The target is human 4a-hydroxytetrahydrobiopterin dehydratase.

Target sequence: MFVRFIVLLLVSFNQGFAKTCKLSEAELSQALPHLEAAGWALTETGDAIERIFTFSDSNEAFGFMTRCALKAESINHHPKWSNVYNRVAVTLTTHDVGGLSNLDLNMAVFMVELAG

Starting antibody, heavy-chain and light-chain variable domains, each numbered straight through from 1: VH: EVQLVESGGGLVQPGGSLRLSCAASGFTVSKIAMTWVRQAPGKGLEWVSVIYVYGGIYYADSVKGRFTISRHNSKNTLFLQMNSLRAEDTAVYYCARFNRLRGMDVWGQGTTVTVSS VL: DIQMTQSPSSLSASVGDRVTITCRASQSIDEFLNWYQQKPGKAPKLLIFAALDLATGAPSRFSGSGSGTDFTLTISSLQPEDFATYYCQQSKELSSLTFGQGTKLEIK

Backbone model:
Amino acid sequence: MFVRFIVLLLVSFNQGFAKTCKLSEAELSQALPHLEAAGWALTETGDAIERIFTFSDSNEAFGFMTRCALKAESINHHPKWSNVYNRVAVTLTTHDVGGLSNLDLNMAVFMVELAG
Amino acid sequence: EVQLVESGGGLVQPGGSLRLSCAASGFTVSKIAMTWVRQAPGKGLEWVSVIYVYGGIYYADSVKGRFTISRHNSKNTLFLQMNSLRAEDTAVYYCARFNRLRGMDVWGQGTTVTVSS
Amino acid sequence: DIQMTQSPSSLSASVGDRVTITCRASQSIDEFLNWYQQKPGKAPKLLIFAALDLATGAPSRFSGSGSGTDFTLTISSLQPEDFATYYCQQSKELSSLTFGQGTKLEIK
């Protein structure tokens, strides 16, 4: 019983306490083609991804931002973004590691799925 | 200041080969997608090939199997190897840097390739 | 491949005129539409990206509109230096970055 709980805790801590780390070149090579196919673009410095989301009106754009803000708070990782009318321009990067991290990927996938 | 300079154009017979070069300054070729675009005399722009930062290389159907895009990171230079050249490959060849969101924002001046007997 | 069709093929206009050029994609390209200007003997120059956004250094008289399949480039008050050929280009399909056939603008 005790040993089983400790193993579950170690698995949980590894999964739940994974340090925010800069993505390796191998991880970028696997992830970036899929993100680019979904509309993201690597910035010219290679340390961020950016995309514009276009909605039918400003209410839909604000609703999208509100739901993304809830997600951002839950993972403690916030986008750089702006809104003009029905368009939301988004940049994702992780300043603490000077590049892209697992949290940028998490947020990027959420935004694409939410926008539909 | 960001700049691209193409070279390697010239006159070549059908079935021949040429290698075009595109020297970059002011930015790093390995950190952004790079593309070749050509323009036949009196015609419009035709996309030729693109190389993305993370692995993807694509060609227009008209050049697939004959042309090879590559880059040499230590020279900060993009290349286009053109084999089995045909008369319809006669064009000015431009290199450009590319971003899916922001387009082809920097272009070279072009280098002329003439394929003629 | 996504085909890009521009209209008109050519037009003439006077300095000060409002000019509109259209571009139609054979399938939805969302906002992934760019506009380029090319003057005779010169390389193309980016004017508009992401359908609506003015490129750095492009004059504010240029604007883009549209999304999906139908896009428009507008010059609000034509200047003599705007004599050029204009191209649209899609970047929705990462494996094929197709251009429209071009629109030649002549100044009367």

Every structure and every outcome below comes from computation on modelled interfaces; none has been measured at the bench.

The first mutant carries the light-chain swap F32Y, in CDR-L1, and it scores above the starting design. Phe32 sits at the edge of the interface and only grazes the target's Gly39. Tyr32 keeps an aromatic ring there, lies more fully against Gly39, and adds a side-chain hydrogen bond to that residue's backbone. The likely reason for the gain is the new hydroxyl, since it is all that separates the two side chains. F32Y is carried forward, and this mutant becomes the running best.

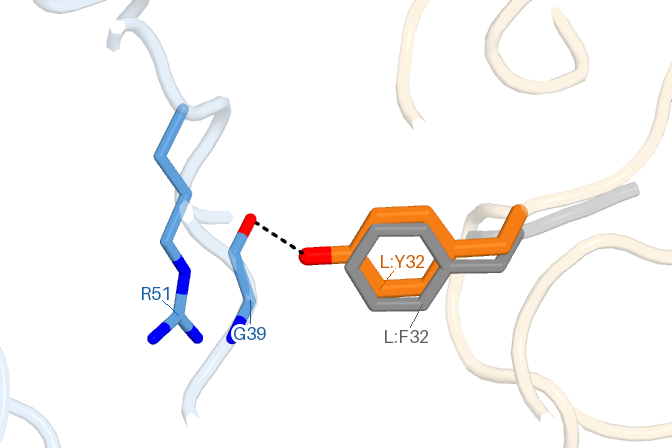
Light-chain F32Y, with the old side chain in gray, the new one in orange, and the target's Gly39 and Arg51 in blue. In every panel, a dashed line is a polar contact in that particular model; some don't hold up in repeat predictions, and the text doesn't count them.

Next comes the light-chain swap S95R, in CDR-L3. This mutant scores far below the running best. Ser95 makes no lasting contact with the target, so the swap takes no known interaction away. With Arg95, however, the model no longer settles on a trustworthy placement of the antibody. A long, charged side chain may be hard to fit here while its neighbors stay as they are, though no contact shows this directly. The running best is unchanged.

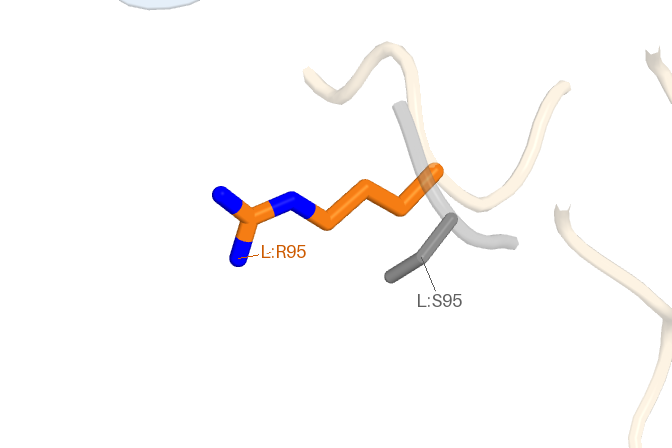
Light-chain S95R, old and new side chains, with no target residue close enough to be drawn.

One position earlier in the same loop, the light-chain swap L94S gives a mutant that is expected to be a weaker binder than the running best. Leu94 rests against the target's Glu36, whereas Ser94 has no stable contact with the target at all. The plausible explanation is size: serine is too small to replace the surface that leucine buries. Leu94 therefore stays.

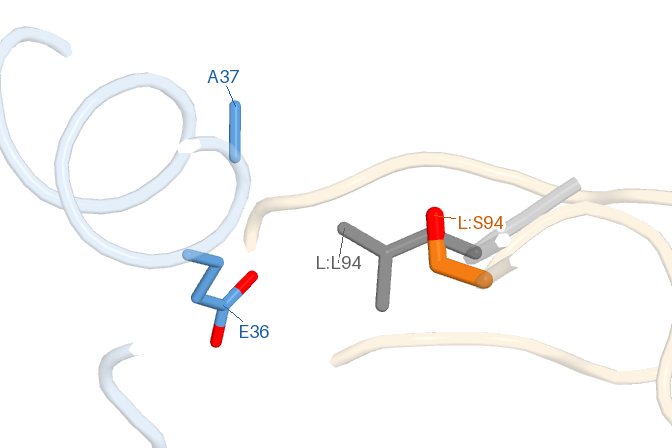
Light-chain L94S beside the target's Glu36 and Ala37.

In CDR-L2, the light-chain swap A50V is predicted to diminish binding severely. Ala50 touches the target through its own backbone, which hydrogen-bonds to the target's Arg87. Any residue has a backbone, so valine could in principle make the same bond, yet the mutant gives no dependable docked structure. Perhaps the bulkier side chain crowds a spot where the backbone has to come close. Ala50 remains in the running best.

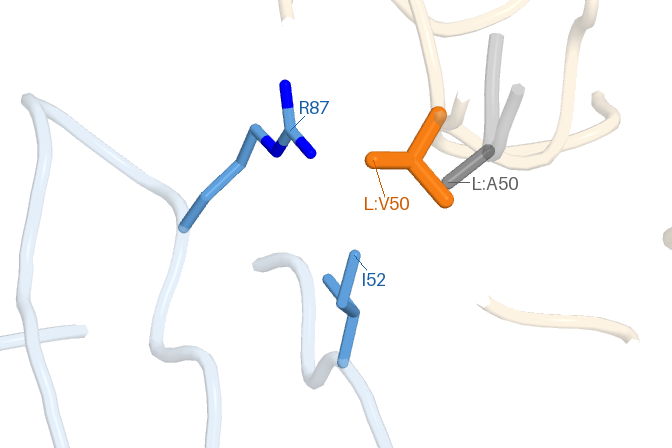
Light-chain A50V near the target's Ile52 and Arg87.

The heavy-chain swap Y54F, in CDR-H2, removes a single hydroxyl, and the mutant scores far below the running best. Tyr54 does two jobs: it hydrogen-bonds to the target's Glu25, and it lies against a greasy patch made of the target's Leu28, Ser29, Leu32, Pro33 and Leu42. Phe54 could still cover the patch but cannot make the hydrogen bond, and the predicted complex loses its definition. The inference is that the polar tip of this side chain matters as well as its ring. Tyr54 is kept.

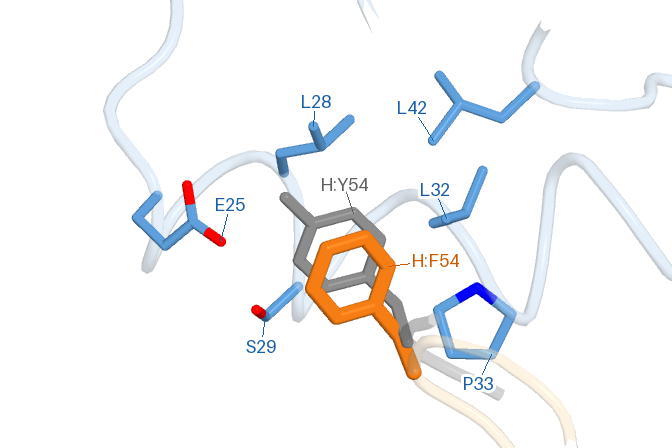
Heavy-chain Y54F with the target's Glu25, Leu28, Ser29, Leu32, Pro33 and Leu42.

In CDR-H3, the heavy-chain swap N99W is also predicted to diminish binding by a wide margin. Asn99 is small and polar, and its side chain hydrogen-bonds both to the backbone of the target's Leu42 and to the target's Glu50. Tryptophan is much larger and cannot reproduce the amide's pair of bonds, which probably accounts for the loss of a reliable pose. Asn99 stays in place.

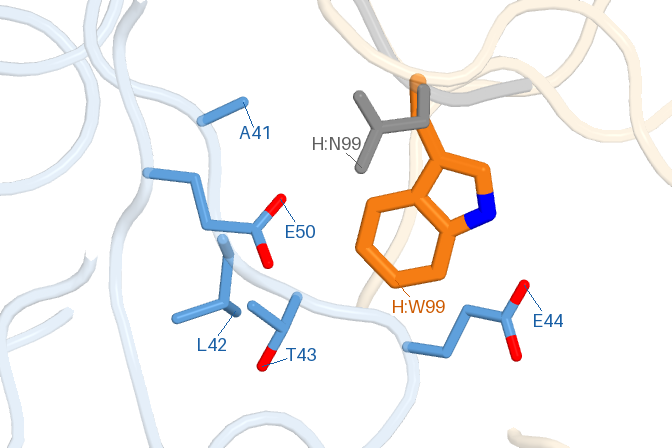
Heavy-chain N99W among the target's Ala41, Leu42, Thr43, Glu44 and Glu50.

Back in CDR-L2, the light-chain swap L52F yields a mutant that scores below the running best, though not drastically so. Leu52 lies against the target's Arg87, and so does Phe52. The changes are elsewhere: light-chain Glu31 now touches the target's Thr54, while light-chain Tyr32 gives up its close contact with Gly39. That loss may contribute, but the contacts do not fully explain the drop. The running best keeps Leu52.

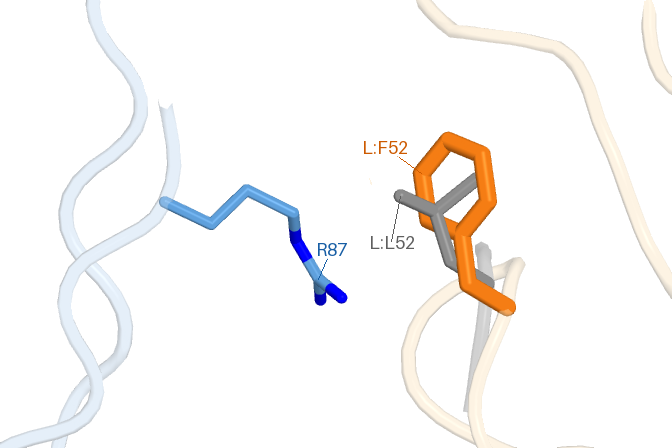
Light-chain L52F against the target's Arg87.

The next mutant combines three swaps: R100I in the heavy chain's CDR-H3, with L94S and S95R in the light chain's CDR-L3. Together they score above the running best. Heavy-chain Arg100 gives up a hydrogen bond to the backbone of the target's Glu36, and Ile100 rests against that residue instead. Ser94, which finds no partner when introduced alone, now touches Glu36 and hydrogen-bonds to its backbone. Arg95 hydrogen-bonds to the backbone of the target's Pro33.

There are costs too. Heavy-chain Tyr54 loses its bond to Glu25, and light-chain Lys92 comes near the target's Arg51, a like charge. Since both light-chain swaps fare badly on their own, their value seems to depend on company, but no mutant isolates R100I or shows which pairing matters. All three swaps are carried forward in the new running best.

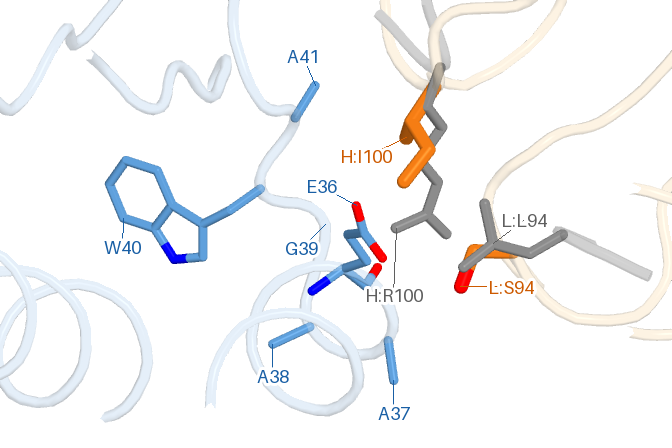
Heavy-chain R100I and light-chain L94S around the target's Glu36, Ala37, Ala38, Gly39, Trp40 and Ala41.

The heavy-chain swap Y52T, in CDR-H2, leaves the predicted binding about where it was. Tyr52 lies against the target's Glu36; Thr52 reaches nothing steadily. Meanwhile heavy-chain Tyr54 shifts, gaining Pro33 and Glu36 but losing Glu25 and Leu28. These exchanges may roughly cancel, which would fit a flat result. With no gain to bank, the running best retains Tyr52.

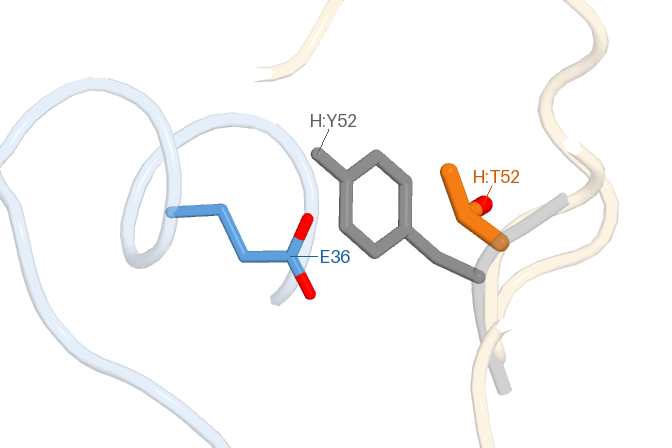
Heavy-chain Y52T beside the target's Glu36.

Three light-chain swaps come together in the next mutant: I29V and Y32Q in CDR-L1, and S94Y in CDR-L3. It scores far below the running best. Residue 29 has no stable target contact before or after. Tyr32 loses both its hydrogen bond to Gly39 and most of its contact there when it becomes Gln32. Tyr94 leaves Glu36 for the target's Ala37, and light-chain Arg95 loses its bond to Pro33. Fewer polar links to the target's backbone could explain the fall, but the blame cannot be divided among the three swaps. None is kept.

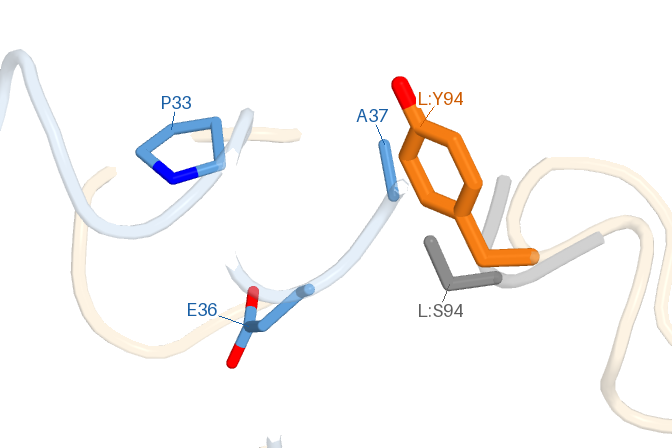
Light-chain S94Y near the target's Pro33, Glu36 and Ala37.

Another triple mutant joins heavy-chain N99D, in CDR-H3, to light-chain Y32N and S94Y. It too is expected to be a far weaker binder than the running best. Before the swaps, Asn99, Tyr32 and Ser94 each hydrogen-bond to the target's backbone, at Leu42, Gly39 and Glu36 respectively. Afterward the model finds no pose worth reading contacts from. Disturbing three such anchors at once is a reasonable suspect, though the result cannot say which swap does the harm. The running best stands.

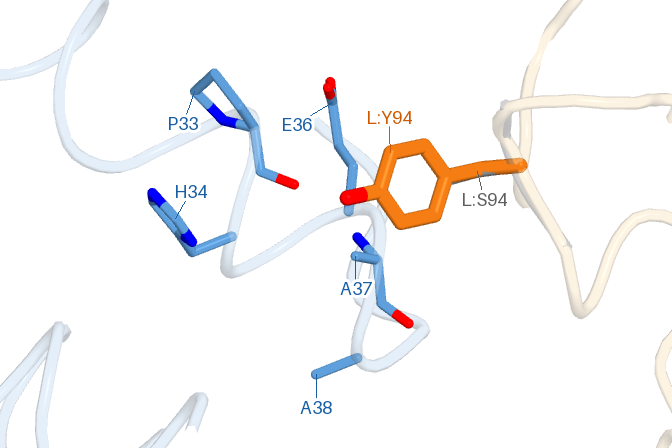
Light-chain S94Y, with the mutant laid onto the earlier design's pose, near the target's Pro33, His34, Glu36, Ala37 and Ala38.

The heavy-chain swap L101W, in CDR-H3, sends the mutant far below the running best. Leu101 nestles against the target's Glu50, a modest contact for a mid-sized greasy side chain. Trp101 is greasy as well, so size is the likelier problem than polarity, and again no convincing arrangement of the two proteins emerges. Leu101 is retained.

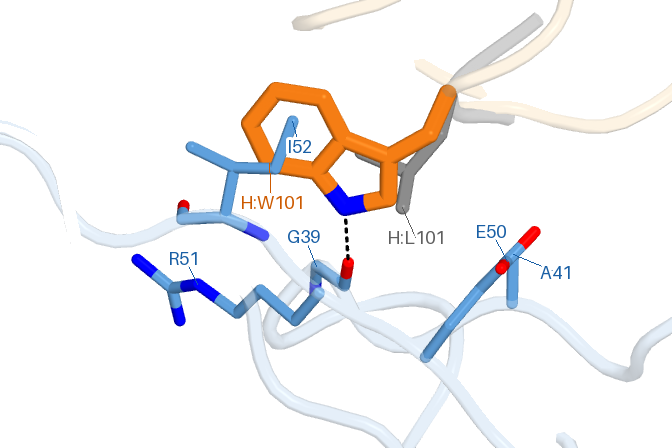
Heavy-chain L101W among the target's Gly39, Ala41, Glu50, Arg51 and Ile52.

In CDR-L1, the light-chain swap E31A is predicted to boost binding. That may surprise, because Glu31 touches the target's Ile52 and hydrogen-bonds to Thr54, while Ala31 makes only faint contact with the target. But the neighboring light-chain Asp30 now hydrogen-bonds to Thr54, through both its side chain and its backbone, and heavy-chain Ile100 gains contact with Ala41. Trimming Glu31 probably lets Asp30 take over its role. E31A is carried forward, making this mutant the running best.

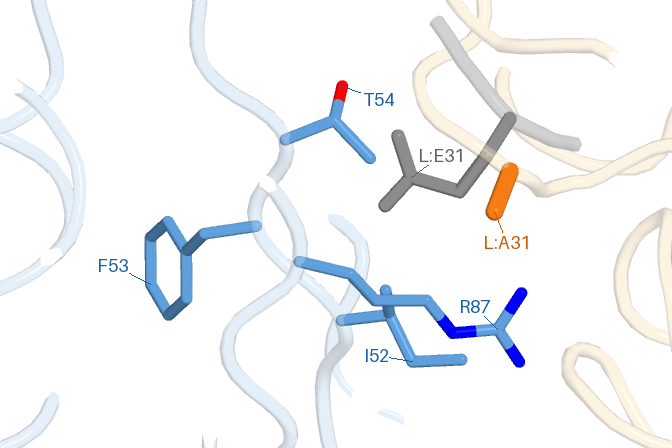
Light-chain E31A near the target's Ile52, Phe53, Thr54 and Arg87.

The light-chain swap D53K, in CDR-L2, reverses a charge, and the mutant scores about level with the running best. Asp53 forms a salt bridge with the target's Arg87; Lys53 has no stable contact. Losing an ion pair at no visible cost suggests that this one adds little to the prediction. Asp53 stays, since the swap brings no improvement.

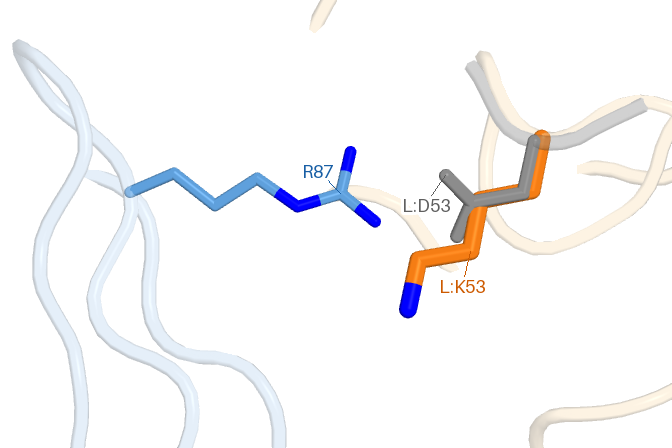
Light-chain D53K beside the target's Arg87.

The overall best is therefore the E31A mutant, which also carries light-chain F32Y, L94S and S95R and heavy-chain R100I. It scores far above the starting design.

Final antibody, heavy chain and light chain: VH: EVQLVESGGGLVQPGGSLRLSCAASGFTVSKIAMTWVRQAPGKGLEWVSVIYVYGGIYYADSVKGRFTISRHNSKNTLFLQMNSLRAEDTAVYYCARFNILRGMDVWGQGTTVTVSS VL: DIQMTQSPSSLSASVGDRVTITCRASQSIDAYLNWYQQKPGKAPKLLIFAALDLATGAPSRFSGSGSGTDFTLTISSLQPEDFATYYCQQSKESRSLTFGQGTKLEIK

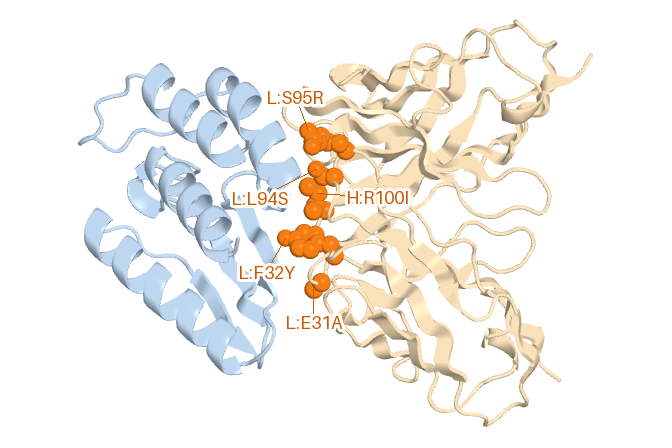
The whole final complex, target in pale blue and binder in pale orange, with the side chains that differ from the start as orange spheres.

What does this target want from a binder? The predictions favor a heavy chain that sets Tyr54 over the greasy patch around Leu28, Leu32 and Leu42 with its hydroxyl free to reach Glu25; phenylalanine is not enough. They favor a small, polar Asn99 at the backbone of Leu42 and a mid-sized, greasy Leu101 near Glu50 and Ile52, with tryptophan avoided at both. Ile100 suits the surface by Glu36 and Ala41, though it is tested only in company.

On the light chain, Tyr32 is favored over phenylalanine at Gly39; glutamine and asparagine appear only in poor combinations, so their own effect is uncertain. Ala50 should stay small beside Arg87, and Leu52 is preferred to phenylalanine. Ser94 and Arg95 are favored together with Ile100, not singly, while tyrosine at 94 is doubtful. Alanine at 31 seems to leave room for Asp30 to reach Thr54. Heavy-chain Tyr52 and light-chain Asp53 look tolerant, at least of the one swap tried at each. The broad lesson is to protect the hydrogen bonds to the target's backbone, avoid bulk where the fit is close, and test neighboring swaps together as well as alone.